Student: A tryptophan on one of the target's strands stands out at this site, with the binder settled against it. The target is a lipocalin/cytosolic fatty-acid binding domain-containing protein from placental mammals.

Target sequence: MALGLLWLGLALLGALQTQAQDSTPNPIPAPPLLRVPLQSDFQNEKFQGKWYVLGLAGNGFNKEKDSQLKMYTATYVLNEDNSYNVTSTVVWDQSCDHWTKIFIPNLHLGQFNLSNIERYTGTQNYTTRVVTTNYNQFAILYFKKVFNNQEHIKVTLYGRNKDLPSVLKEIFISFAKSLGLTEDHIIFPIPIDECVDK

Starting 87-residue minibinder: VTLEELAEFLGIPAEVLEEKVSRLPPRHRRFFERVLASSSESGSSPEEVIEEILRYFSFWFFILDDPQPEFAEMYQLLYELYRRRQQ

A model of the two together, with the target as the first chain:
């Protein structure tokens, strides 16, 4: 376990160096996918099940408007064709709500596209990449969406439990910053029990 | 806050806002209408109402990735109109 965390830290430092120079007038441009780390030898069966979303970072988030975001879950169920049904379970206004997307694997293990992208007017590309995971404790995922010719990036910190050691949260923060995000773009959802413990 | 008051705050005709709300997917339309209804009891301003709506829509757009065009167009419209007023 400790050796895996050290290895993760070394891999993320490489990604940080590739983003250090971006000073363009655009918000934060997405790096090429080849420069985003990818979990080696990804085990799609082991990744299944419920993940609590413990951290979010992205160029569409702002601490001031998003600091009241409540914890939610994403549940990954592997289909026979190796796609995932990914169901988010959320609380909004005292109601539990569910939203399911289908992630289709591409040629790179641990990388996925959104199913039926052509039905989404305005969304031109959606890619998910599992950056790192130990399957039974945490995961860090990277998402890139192109909508109306604008790139939106998102990084999630998943946990199997509602909390994680601070070192893993620091690794998540460091990775988000390596993509050009600042502390204002990073949100830690408020822990709750409603809806998410089912 | 009424829909007319919100439209006036945003700088668009009330009829335009009403039509776009009517085209929202039902779950988002119900949320929009519920925020307006509760704002009368709480005494919220039009600015507070639109901020609450944008917080909810931003979650569905960026976190849940709701792809429905009527929703996405409404989110982008409201965001742009609100951003202009903050200048």
């Amino acid at each position: 376990m400790a050796l895996g965390l050290l290895w993760l830290g070394l891999a993320l430092l490489g990604a940080l160096q590739t983003q250090a120079q971006d000073s363009t007038p655009n918000p934060i441009p997405a790096p090429p996918l080849l420069r985003v780390p990818l979990q080696s030898d990804f085990q799609n069966e082991k990744f299944q099940g419920k993940w609590y979303v413990l951290g979010l970072a992205g160029n569409g988030f702002n601490k001031e408007k998003d600091s009241q975001l409540k914890m939610y879950t994403a549940t990954y169920v592997l289909n026979e064709d190796n796609s995932y049904n990914v169901t988010s379970t959320v609380v909004w206004d005292q109601s539990c709500d569910h939203w399911t997307k289908i992630f289709i694997p591409n040629l790179h293990l641990g990388q996925f596209n959104l199913s039926n992208i052509e039905r989404y007017t305005g969304t031109q590309n959606y890619t998910t990449r599992v950056v790192t995971t130990n399957y039974n404790q945490f995961a860090i995922l990277y998402f890139k969406k192109v909508f109306n010719n604008q790139e939106h990036i998102k990084v999630t910190l998943y946990g199997r439990n509602k909390d994680l050691p601070s070192v893993l949260k620091e690794i998540f923060i460091s990775f988000a910053k390596s993509l050009g995000l600042t502390e204002d773009h990073i949100i830690f959802p408020i822990p709750i029990d409603e809806c998410v413990d089912k | 806050v009424t829909l007319e008051e919100l439209a006036e705050f945003l700088g668009i005709p009330a009829e335009v806002l009403e039509e776009k709300v009517s085209r929202l997917p039902p779950r988002h339309r119900r949320f929009f209408e519920r925020v307006l209804a509760s704002s009368s009891e709480s005494g919220s301003s039009p600015e507070e109402v639109i901020e609450e709506i944008l917080r909810y829509f931003s979650f569905w757009f960026f976190i849940l990735d709701d792809p429905q065009p009527e929703f996405a167009e409404m989110y982008q419209l409201l965001y742009e109109l609100y951003r202009r007023r903050q200048q």

Tutor: That is target Trp99. The binder meets it and the surrounding surface mainly through helix 4 and the following loop, flanked by helices 3 and 5. All the structures and outcomes we discuss are predictions, with no laboratory measurement behind them. Each mutant is made from, and compared with, the best design so far, the incumbent.

Student: What does D66L do in that loop?

Tutor: It is predicted to bind worse. Leucine rests against target Trp99 as aspartate does, but the binder shifts and its Leu64 loses a backbone hydrogen bond to that tryptophan. Aspartate may better support the loop's shape.

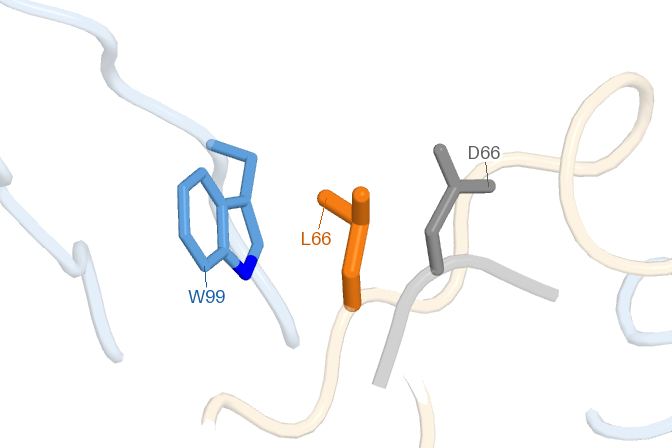
D66L beside target Trp99, with the old side chain gray, the new one orange and target residues blue. Here and below, any dashes link polar atoms that lie close in one sampled model; only those that persist from model to model count as bonds in the text.

Student: And W60M, in helix 4?

Tutor: It comes out about level, so the incumbent stays. Methionine preserves the contact with target Trp99, although the pose moves and the same Leu64 hydrogen bond disappears. A long nonpolar chain apparently can stand in for the ring.

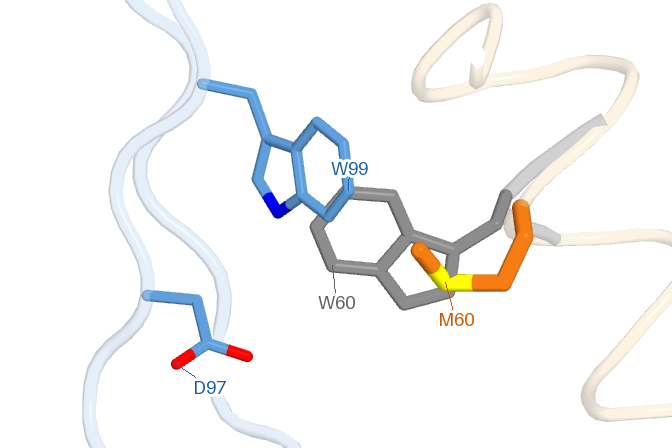
W60M with target Asp97 and Trp99.

Student: What about its neighbor, with F59E?

Tutor: That mutant is inferior by the score. Phenylalanine covers target Leu69, Val90 and Trp92, whereas glutamate only grazes Leu69. A charge probably suits this hydrophobic patch poorly.

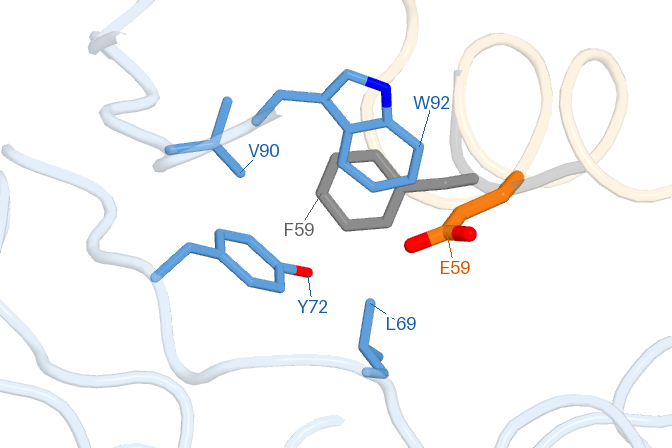
F59E with target Leu69, Tyr72, Val90 and Trp92.

Student: How does L64A fare, at the end of helix 4?

Tutor: Predicted binding is essentially unchanged. Like leucine, alanine touches target Trp99 and makes a backbone hydrogen bond to Lys101, though the one to Trp99 is lost. Leucine's extra carbons seem to contribute little.

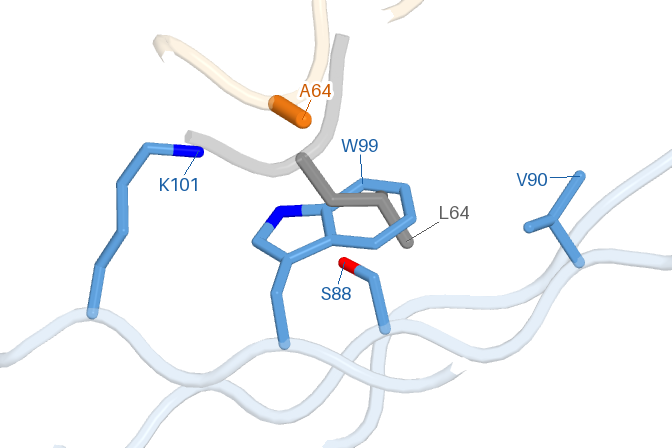
L64A with target Ser88, Val90, Trp99 and Lys101.

Student: Over in helix 3, what happens with R27Y?

Tutor: The mutant is predicted to bind worse. Arginine's salt bridge to target Asp97 becomes a hydrogen bond from neutral tyrosine, likely a poorer partner for a carboxylate.

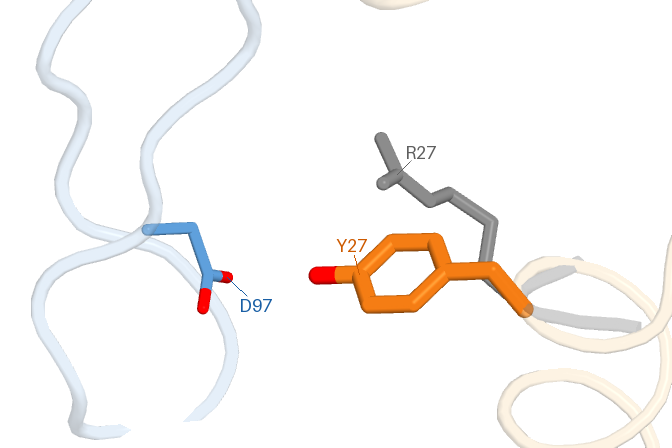
R27Y near target Asp97, with the old binder overlaid on the new pose.

Student: And L64Y?

Tutor: It is predicted to bind better and becomes the incumbent. Tyrosine retains the packing and backbone hydrogen bond with target Trp99, gives up the bond to Lys101, and reaches Leu69, Tyr72 and Val90. The binder resettles, drawing its Phe59 away from target Val90 and Trp92. The ring plausibly fills space that neither leucine nor alanine reaches, so a position that tolerates trimming can still reward growth.

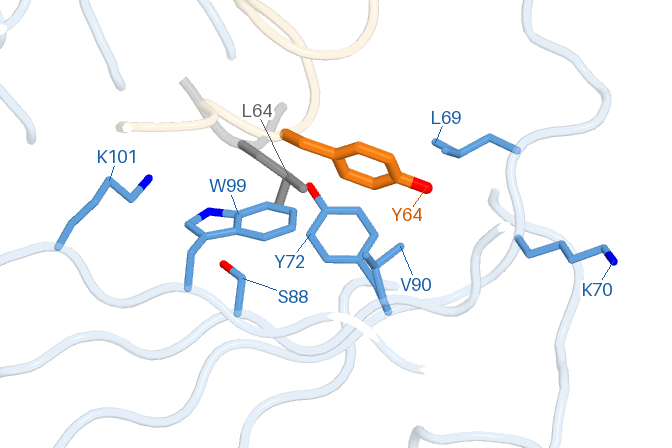
L64Y among target Leu69, Tyr72, Val90, Trp99 and Lys101.

Student: With Tyr64 carried forward, what does Y79A do in helix 5?

Tutor: By the score, it is inferior. Tyrosine lies against target Asn148, while alanine finds no lasting partner. The pose also changes, and binder Asp65 loses its salt bridge to target Lys101, so the cost may be partly indirect.

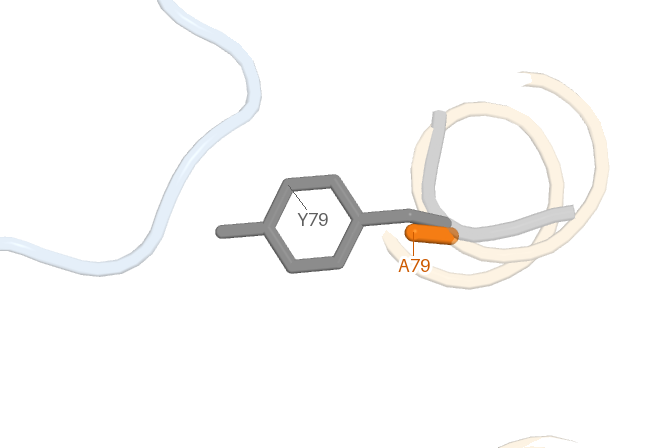
Y79A, with the old binder overlaid on the new pose.

Student: And Y79L at the same position?

Tutor: This one roughly ties with the incumbent and is not kept. Leucine trades target Asn148 for Phe147. Taken with alanine, that suggests reaching the target matters more here than having a ring.

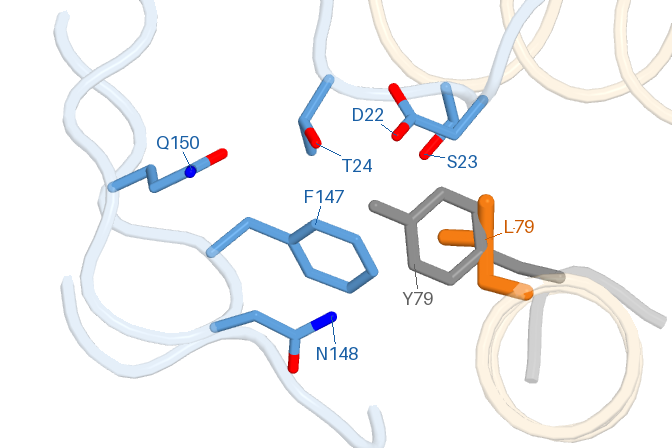
Y79L with target Phe147, Asn148 and Gln150.

Student: Back in helix 4, how does F62L compare?

Tutor: It is predicted to bind worse. The incumbent's phenylalanine spans target Lys145, Phe147 and His152, but leucine holds only His152. A broad, flat side chain seems to fit this strand surface better.

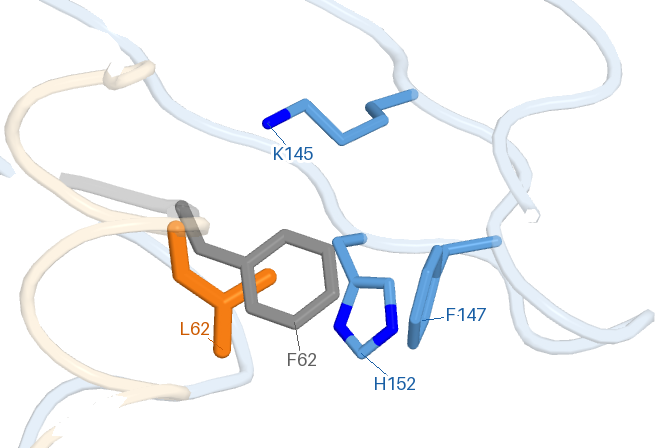
F62L with target Lys145, Phe147 and His152.

Student: What comes of R27M?

Tutor: The result is inferior by the score. Arginine now lies along target Trp92, Asp97 and Trp99 while forming its salt bridge, and methionine keeps just Trp92. As the pose moves, binder Ile63 also loses a backbone hydrogen bond to target Lys154. Both replacements at position 27 remove the positive charge, which may be their shared problem.

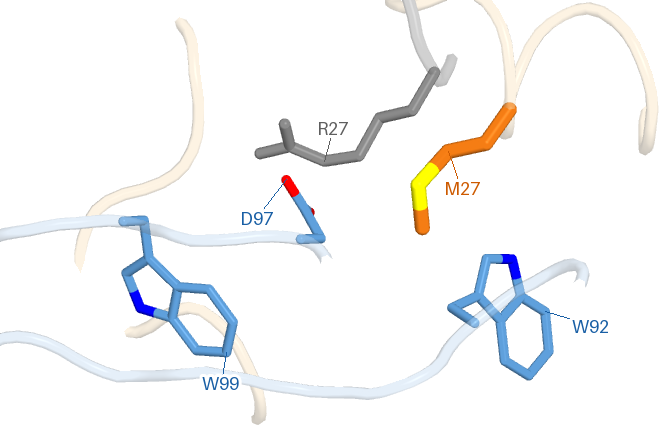
R27M with target Trp92, Asp97 and Trp99.

Student: How about F62W?

Tutor: Predicted binding is worse. Tryptophan keeps phenylalanine's contacts with target Lys145, Phe147 and His152 and adds a backbone hydrogen bond to Lys154, so the contacts do not explain the result.

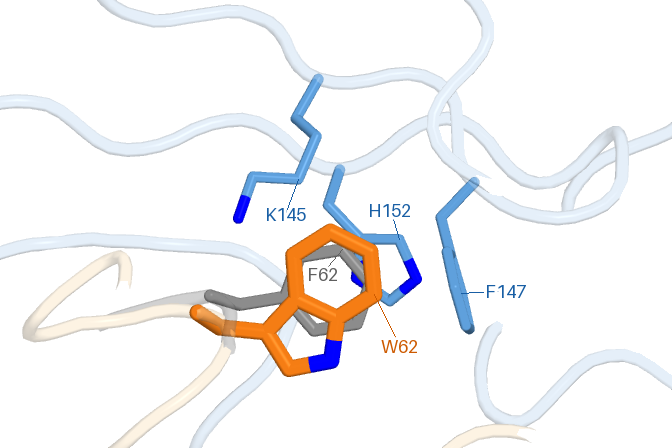
F62W with target Lys145, Phe147 and His152.

Student: What does E52V do, earlier in helix 4?

Tutor: It is inferior to the incumbent by the score. Glutamate has no consistent target partner, whereas valine meets Gly9, Leu12, Leu13 and Leu16 near the target's N-terminus. Those contacts lie outside the main site, and perhaps cannot offset the lost charge or valine's poorer fit in a helix.

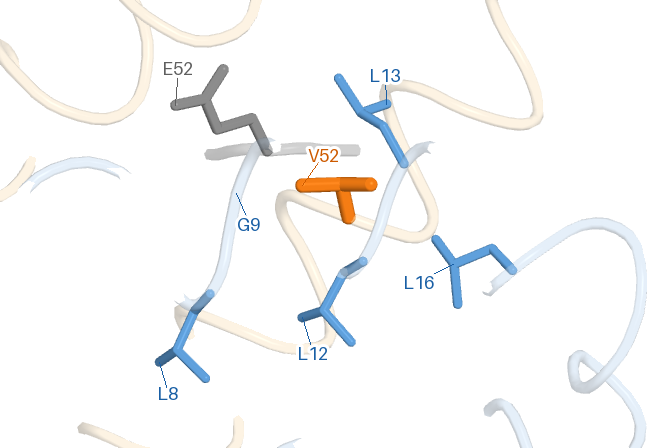
E52V with target Leu8, Gly9, Leu12, Leu13 and Leu16.

Student: And the mutation I63M, in the same helix?

Tutor: That is predicted to bind worse. Isoleucine touches target Phe61, with backbone hydrogen bonds to Tyr72 and Lys154. Methionine adds packing against target Leu56, Gly58 and Lys154 but loses the Tyr72 bond. That loss, or the cost of ordering a flexible chain, may outweigh the gain.

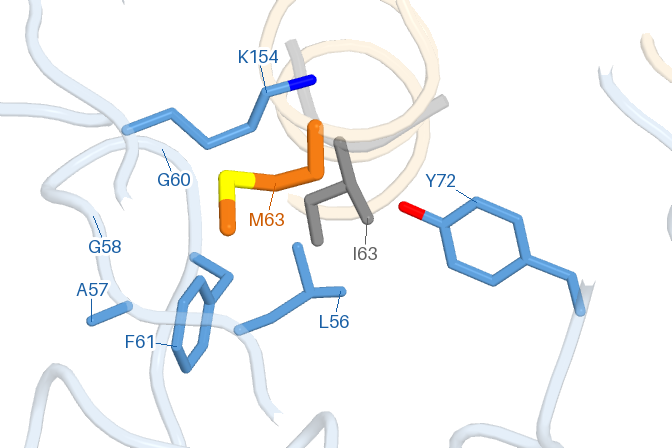
I63M with target Leu56, Gly58, Phe61, Tyr72 and Lys154.

Student: What happens with P67M, in the loop?

Tutor: It is predicted to bind far better, and Met67 joins Tyr64 in the new incumbent. Proline sits against target Trp99, Lys101 and Tyr120. Methionine leaves Trp99, keeps the others and extends to Leu114 and Lys145, where its nonpolar chain can suit both leucine and the hydrocarbon stem of lysine.

Removing proline may also free the loop, since binder Asp65 gains a backbone hydrogen bond to target Trp99 and binder Asp66 settles against that residue. These changes apparently outweigh losing binder Arg27's salt bridge and Tyr64's backbone hydrogen bond.

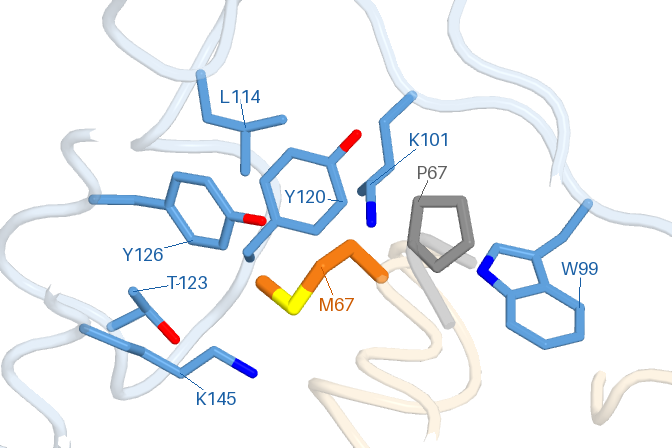
P67M among target Trp99, Lys101, Leu114, Tyr120 and Lys145.

Student: On that background, what does W60V do?

Tutor: The mutant is inferior by the score. Binder Trp60 stretches across target Val90, Trp92 and Trp99, while valine reaches only Trp92 in a shifted pose, though Arg27's salt bridge returns. Methionine's tie on the starting background hints that length is what valine lacks.

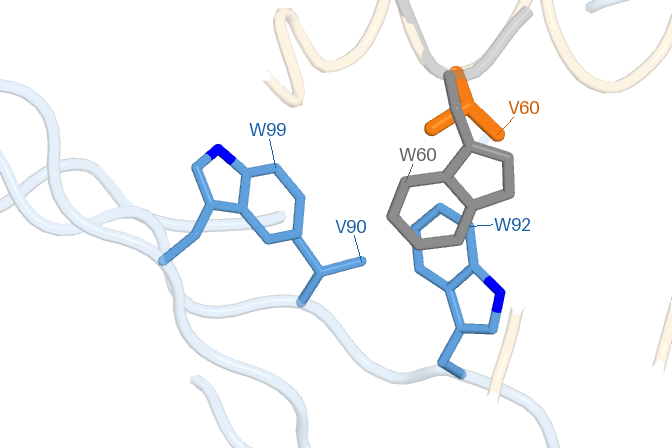
W60V with target Val90, Trp92 and Trp99.

Student: Where does that leave the design?

Tutor: The overall best carries L64Y and P67M. It is predicted to bind far better than the start, and its interface is modelled with confidence.

Final sequence: VTLEELAEFLGIPAEVLEEKVSRLPPRHRRFFERVLASSSESGSSPEEVIEEILRYFSFWFFIYDDMQPEFAEMYQLLYELYRRRQQ

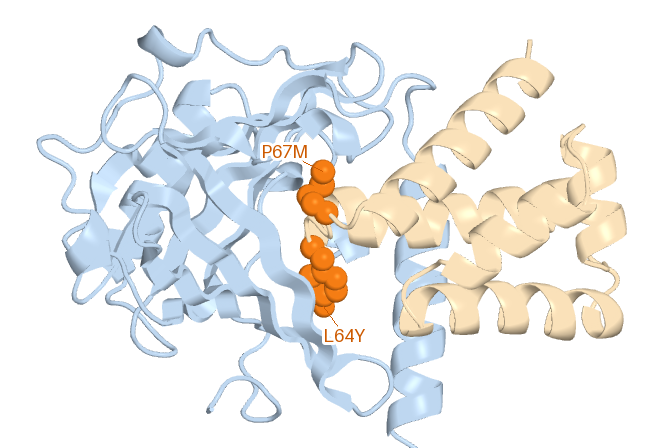
The final complex, with the target pale blue, the binder pale orange and its changed side chains, Tyr64 and Met67, as orange spheres.

Student: So what does this target want from a binder?

Tutor: The predictions favor large hydrophobic side chains over target Leu69, Val90, Trp92 and Trp99, supplied by binder Phe59, Trp60 and Tyr64. They favor methionine at binder position 67, reaching target Leu114 and Tyr120, and phenylalanine at 62, against target Lys145, Phe147 and His152. Isoleucine is preferred to methionine at 63, and either tyrosine or leucine serves at 79.

Complementary charges accompany that packing. Binder Asp65 pairs with target Lys101 and Lys145, and binder Arg30 and Arg34 with target Asp93, although no mutation tests those positions. Arginine is the favored residue of those tried at 27, even though its salt bridge is absent from the final model.

The predictions disfavor a negative charge at binder position 59, short side chains at 60 or 79, leucine at 66 and valine at 52. They also caution against adding contacts for their own sake, since tryptophan at 62 and methionine at 63 each touch more of the target yet are predicted to bind worse.